Nanobody edits against a clostridial helix-turn-helix protein

The target is a helix-turn-helix domain-containing protein from Clostridia, or one domain of it: MYDDKAKIRDELIMTLTAELPVMRARLGMSQEVMASAIGVSRQTYSAIETRTKKMSWTMFMALIAVLDMNEATSVMLDQIPDFIQTIRQLTEKK

The starting binder is a 114-residue nanobody: QVQLVESGGGLVQAEGSLRLSCLVSGDYDDSYSMGWYRQAPGKQREFVARISWSGNLFYADSVRGRFTISKDNSKKTLYLQMGSLQPEDTAVYYCRLAADEDYWGQGTQVTVSS

Modelled complex:
Amino acid sequence: MYDDKAKIRDELIMTLTAELPVMRARLGMSQEVMASAIGVSRQTYSAIETRTKKMSWTMFMALIAVLDMNEATSVMLDQIPDFIQTIRQLTEKK
Amino acid sequence: QVQLVESGGGLVQAEGSLRLSCLVSGDYDDSYSMGWYRQAPGKQREFVARISWSGNLFYADSVRGRFTISKDNSKKTLYLQMGSLQPEDTAVYYCRLAADEDYWGQGTQVTVSS
């Protein structure tokens, strides 16, 4: 039970990681520019995209905020099945 | 399950204004992404305006500055305030809500005469 949220976060992280190169390309952003936007080094960002390093949940939320600020990538987030709904369930008090 | 019902369309002269409403019935959540699309005869459905799940507002270039999207969560209603209407704005306007799947309304006709 207590690790259910951690498993869900890991699934969301894996889903975003898989989409990230395409979404960054849609924004016209280099890895360096994206890394700067979320406050990490380019090396750290590159390691996330190549799956050498696992994205932290705080990095996940920062990337979601950046992606949702541009219409094209905001629409792409909406199109991933259950993705935004699952994020909302994890982050909202009920 | 969610249902969307648009209203407020009609015939208006150029430079006029209309306010479209989209009433959401069923399982409504404040953070659902919602928007307006339109389809003119013989054309593909095109984006007009959208409120993202985190509250960012987006507009098509053709309507920026003339249309304002908003929502009233207490009334479960999405609005599109359309000003400075032109004949090119003539279309069926559709409300869209992104939840567990995409939901669309039946559409409301807007006709702008010159």

The site is a largely helical target surface that mixes acidic Asp68, Glu71 and Asp78 with nonpolar Met69, Val75 and Ile84, polar Ser74 and basic Arg88. The binder meets it mainly through its CDR2 loop. Numbering runs sequentially along each chain and follows no antibody scheme. Every structure and outcome here is computed rather than measured. Each step edits the parent sequence, meaning the best design so far, and is compared with it.

Binder Arg50 forms a salt bridge with target Asp78, hydrogen bonds to Ser74 and rests against Val75. Can arginine 50 to asparagine be regarded as beneficial for engaging the target? No, it is predicted to be detrimental. The variant cannot be placed reliably, but a short, neutral amide probably cannot replace arginine's reach and charge.

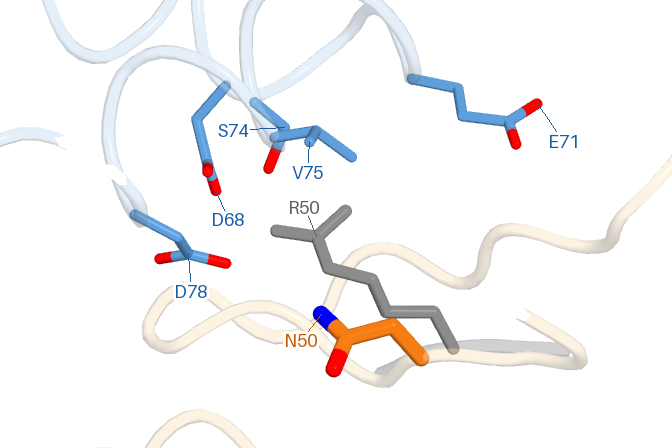
Arginine 50 to asparagine, with the old side chain gray, the new one orange and target residues, including Ser74 and Asp78, blue. In every panel, a dashed line is a polar contact in that particular model; a bond that most other predictions lack is treated as absent in the text.

Binder Trp53, in CDR2, lies against target Ile64, Asp68 and Ile84 and hydrogen bonds to Asp68. Would the binder bind better or worse after tryptophan 53 to lysine? Better, by prediction, and the edit is kept. Lys53 touches target Asp78 and Ile84, hydrogen bonds through its backbone to Asp78 and Arg88, and also bonds to the Asp78 backbone. A flexible, positive side chain may suit this acidic area enough to offset hydrogen bonds lost by binder Ser33 and Ser52.

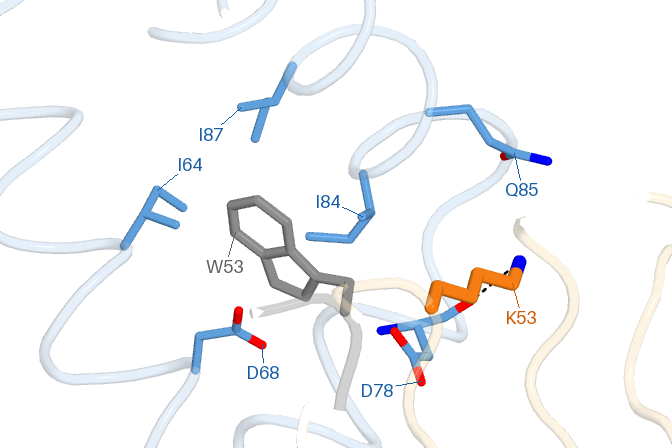
Tryptophan 53 to lysine, near target Asp68, Asp78 and Ile84.

Also in CDR2, Ser54 hydrogen bonds to target Asp68, while Phe58 covers target Met69, Asn70, Glu71 and Ser74. In the model, do serine 54 to lysine and phenylalanine 58 to leucine together tighten or loosen the complex? They loosen it greatly. No dependable structure emerges, and neither edit can be blamed alone.

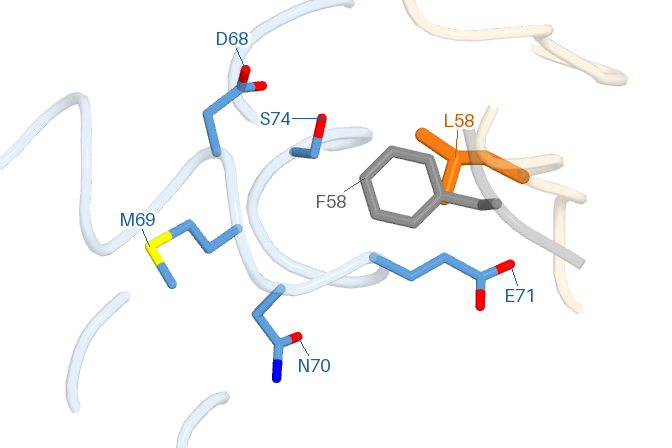
Phenylalanine 58 to leucine, near target Met69, Asn70 and Glu71.

Binder Ala98, in CDR3, has no consistent target contact in the parent sequence. Would you expect alanine 98 to valine to destabilise the complex? No, the modelled complex is greatly stabilised, and the edit carries forward. Val98 reaches target Asp78 and Gln79, and binder Ser33 regains its hydrogen bond to Asp78. The extra methyl groups may fill a gap and steady neighbouring contacts.

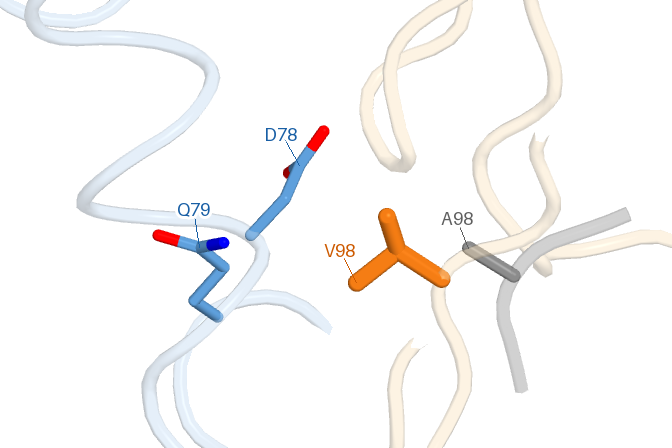
Alanine 98 to valine, beside target Asp78 and Gln79.

Binder Ser54 hydrogen bonds to target Asp68, and its CDR2 neighbour Asn56 bonds to that aspartate's backbone. Is the variant with serine 54 to leucine and asparagine 56 to valine worse at binding than the parent sequence? Yes, it is predicted to be worse. Leu54 meets target Asp68, Ile84 and Arg88, while Val56 only grazes Asp68. Taking two polar partners from that aspartate may outweigh the new packing, though the edits' separate effects are unknown.

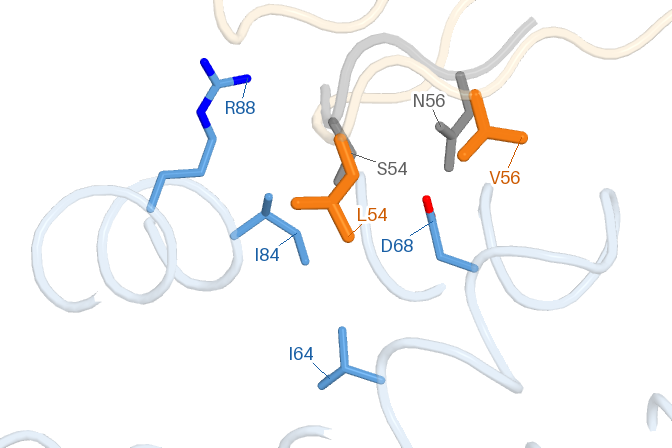
Serine 54 to leucine and asparagine 56 to valine, near target Asp68, Ile84 and Arg88.

Binder Ser31, in CDR1, brushes target Gln85 and Arg88, and binder Ser54 still bonds to target Asp68. Can serine 31 to valine with serine 54 to threonine be regarded as beneficial? No, the pair is predicted to be strongly detrimental. Both edits add branching near the backbone, but without a trustworthy structure the cause stays open.

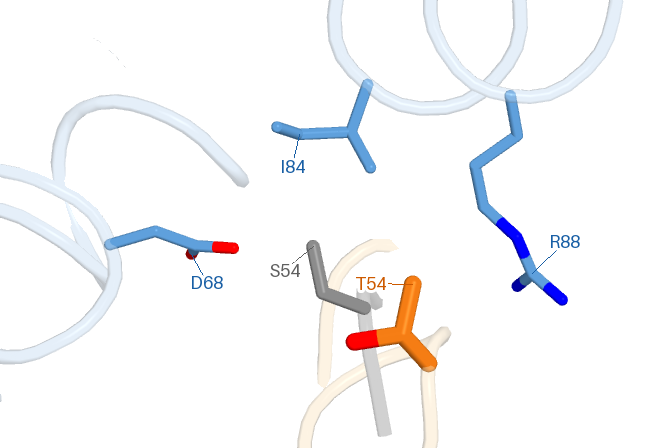
Serine 54 to threonine, with the variant laid onto the earlier design's pose, near target Asp68, Ile84 and Arg88.

Binder Ser54 retains that bond, and Phe58 still spans target Met69, Asn70, Glu71 and Ser74. Would binding be better or worse after serine 54 to leucine and phenylalanine 58 to isoleucine? Better, in the prediction, so both enter the parent sequence. Leu54 sits against target Asp68, Ile84 and Arg88, Ile58 touches only target Met69, and the binder's framework Tyr37 gains a hydrogen bond to target Glu71. The pair may let the binder settle more favourably, but this step credits neither edit alone.

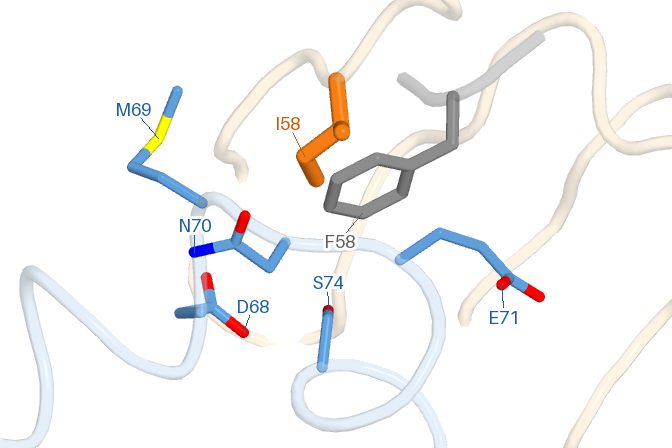
Phenylalanine 58 to isoleucine, near target Met69, Glu71 and Ser74.

Binder Ser52, in CDR2, hydrogen bonds to target Asp68 in this parent sequence. Does serine 52 to histidine tighten or loosen the modelled complex? It loosens it severely, leaving the binder's placement uncertain. A ring may simply not fit where the small hydroxyl sits.

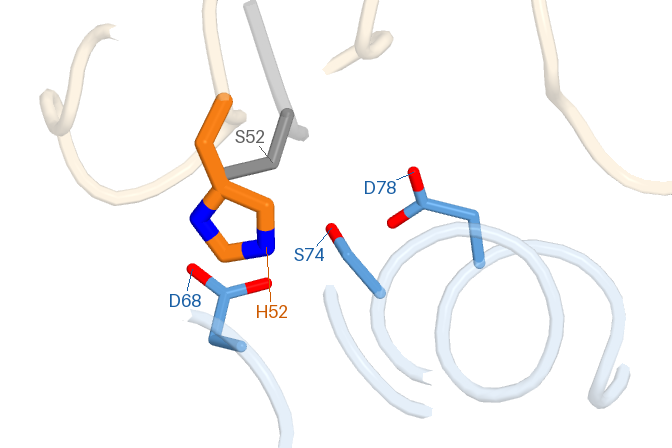
Serine 52 to histidine, near target Asp68, Ser74 and Asp78.

Binder Arg50 now lies along target Glu71, Ser74 and Val75, bonding to Ser74 and pairing with Asp78. Would you expect arginine 50 to lysine to destabilise the complex? Yes, it is predicted to. Lys50 keeps the Ser74 bond but forms its salt bridge with Glu71, and target Asp78 also loses hydrogen bonds from binder Ser33 and the Lys53 backbone. Positive charge alone seems insufficient to hold the network around Asp78.

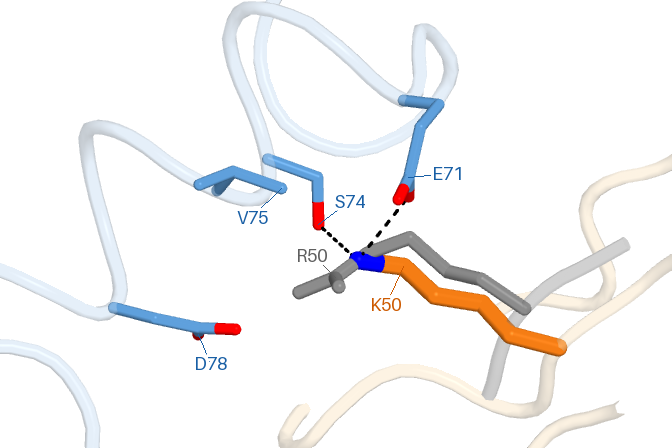
Arginine 50 to lysine, near target Glu71, Ser74 and Asp78.

Binder Ile58 touches just target Met69. Is the isoleucine 58 to phenylalanine variant worse at binding than the parent sequence? Yes, it is computed to be worse, which shows that isoleucine contributes in its own right. The ring recovers target Asn70, Glu71 and Ser74, but binder Tyr37 and Phe47 lose contact with Glu71. Its bulk may keep the framework away.

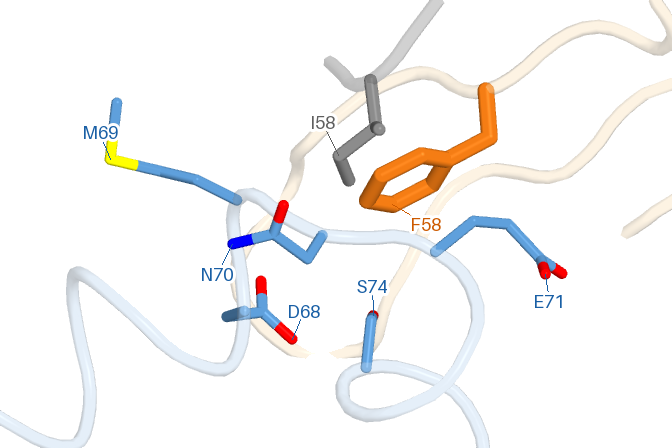
Isoleucine 58 to phenylalanine, near target Met69, Asn70 and Glu71.

At that same contact with target Met69, can isoleucine 58 to aspartate be regarded as beneficial? No, it is predicted to be highly detrimental. Asp58 only skims target Met69, Asn70 and Glu71. The edit probably sacrifices nonpolar packing while bringing negative charge to an already acidic surface.

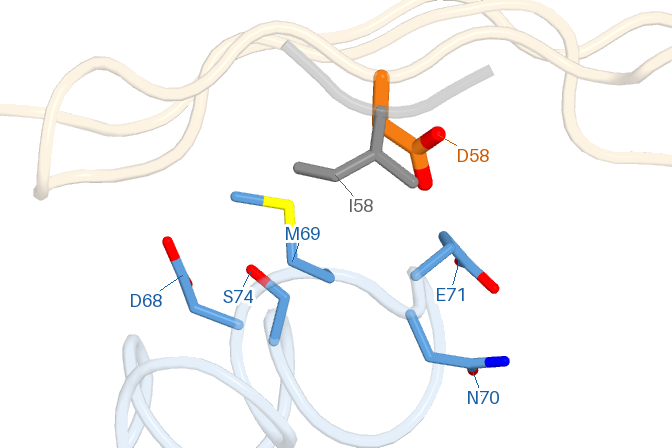
Isoleucine 58 to aspartate, near target Asp68, Met69 and Glu71.

Binder Val98 now makes only light contact with target Asp78 and Gln79. Would the binder bind better or worse after valine 98 to alanine? Worse, according to the model. Ala98 has no lasting contact, binder Arg50 and Arg96 lose interactions with target Glu71, and the Lys53 backbone loses its bond to target Asp78. Valine again appears to support contacts beyond its own.

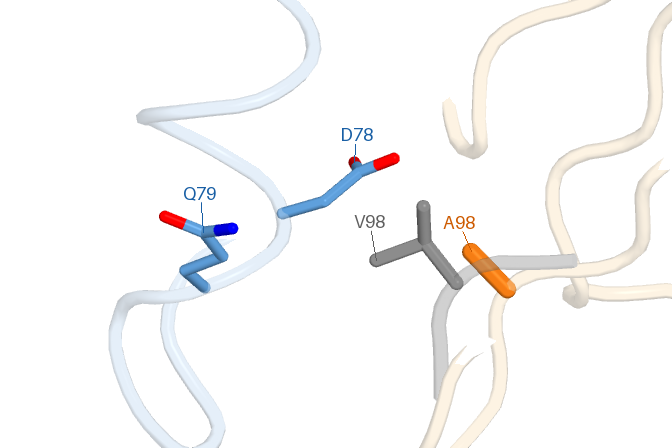
Valine 98 to alanine, beside target Asp78 and Gln79.

Binder Lys53 rests on target Asp78 and Ile84, with hydrogen bonds to Asp78 and Arg88. In the model, does lysine 53 to tyrosine tighten or loosen the complex? It loosens it greatly. Tyr53 lies against target Ile84, Gln85 and Arg88 and keeps the backbone bond to Arg88, but leaves Asp78. As with tryptophan, aromatic packing seems a poor substitute for engaging that aspartate.

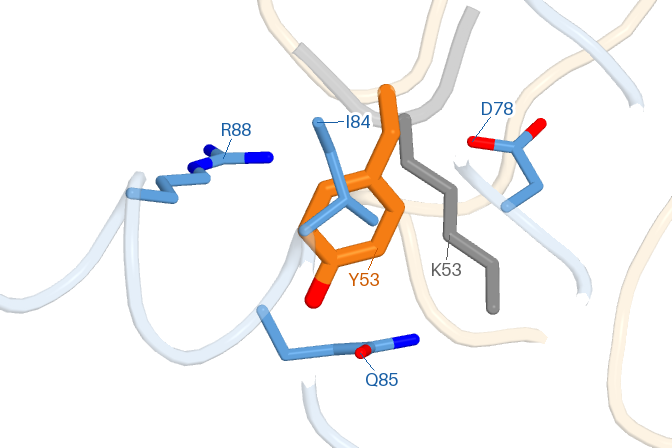
Lysine 53 to tyrosine, near target Asp78, Ile84 and Arg88.

Binder Arg50 still links target Glu71, Ser74, Val75 and Asp78. Would you expect arginine 50 to glycine to destabilise the complex? Yes, the predicted destabilisation is large. Gly50 holds no stable contact, and the binder's Lys53 backbone loses its bond to Asp78. Removing the side chain likely leaves a hole in the interface.

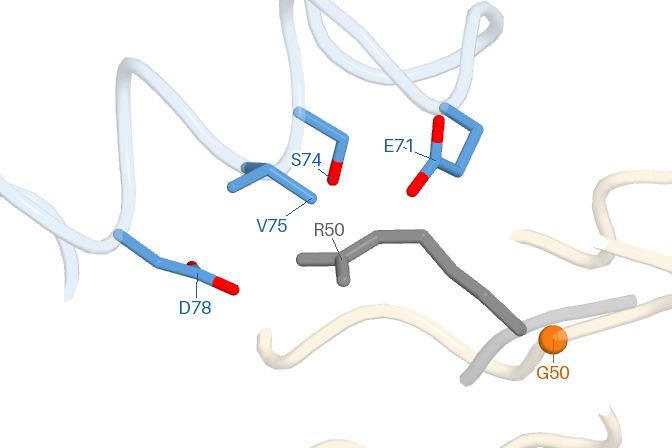
Arginine 50 to glycine, near target Glu71, Ser74, Val75 and Asp78.

Binder Ser52 keeps its hydrogen bond to target Asp68. Is the serine 52 to arginine variant worse at binding than the parent sequence? Yes, it is predicted to be far worse, with no reliable bound arrangement. Although arginine's charge complements aspartate, this result and the histidine one suggest that space here is tight.

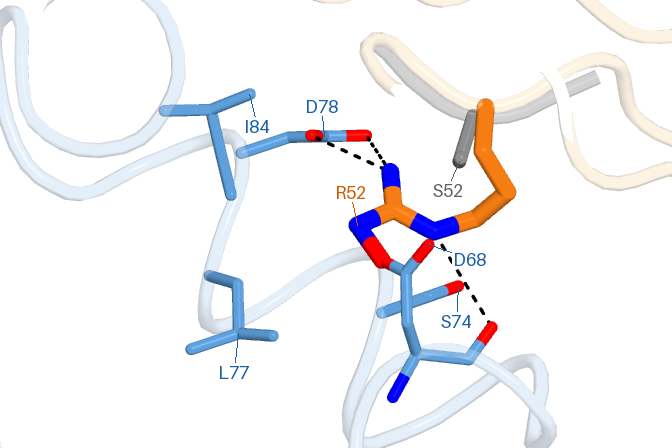
Serine 52 to arginine, near target Asp68, Leu77 and Asp78.

Binder Ser33, in CDR1, hydrogen bonds to target Asp78. Can serine 33 to glutamine be regarded as beneficial? No, it is computed to be strongly detrimental. Gln33 touches Asp78 without the bond, and binder Arg50 loses contact with target Glu71. The longer side chain probably overshoots the position needed for bonding.

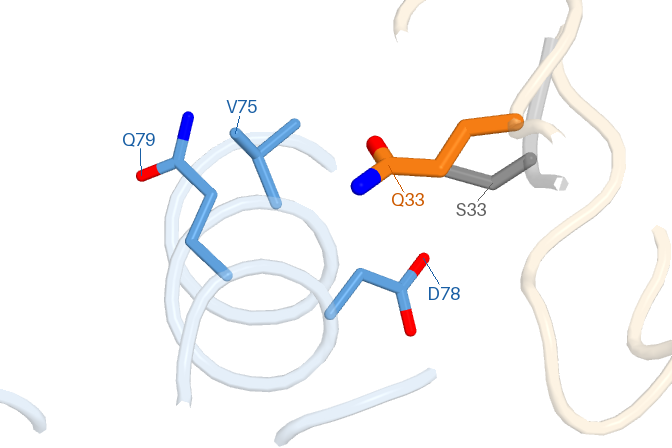
Serine 33 to glutamine, near target Val75, Asp78 and Gln79.

The best design carries tryptophan 53 to lysine, serine 54 to leucine, phenylalanine 58 to isoleucine and alanine 98 to valine. It has a confidently modelled interface and is predicted to bind far better than the starting nanobody: QVQLVESGGGLVQAEGSLRLSCLVSGDYDDSYSMGWYRQAPGKQREFVARISKLGNLIYADSVRGRFTISKDNSKKTLYLQMGSLQPEDTAVYYCRLVADEDYWGQGTQVTVSS

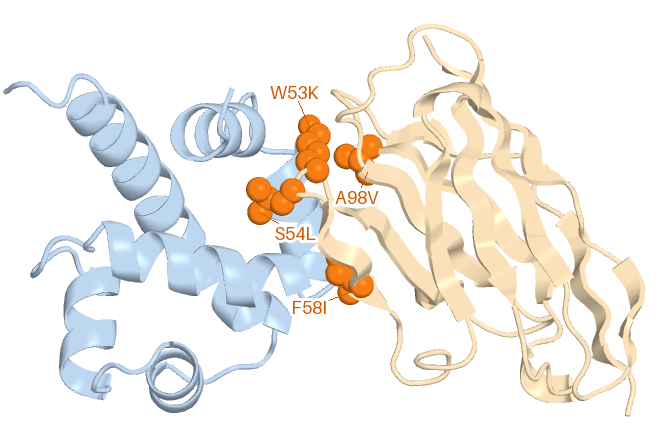
The whole final complex, with the target pale blue, the binder pale orange and side chains that differ from the start as orange spheres.

The predictions favour a binder that surrounds target Asp78 with arginine at position 50, lysine at 53 and a small serine at 33. They also favour keeping binder Ser52, and possibly Asn56, as polar partners for target Asp68. Modest nonpolar side chains complete the interface: isoleucine at 58 meets target Met69 while apparently letting the framework reach target Glu71, and valine at 98 sits beside target Asp78 and Gln79. Leucine at 54 fits against target Ile84, though its own contribution is not isolated. The predictions disfavour replacing Arg50, even with lysine, enlarging Ser33 or Ser52, shrinking Val98, placing aromatic rings at 53 or 58, and adding negative charge at 58.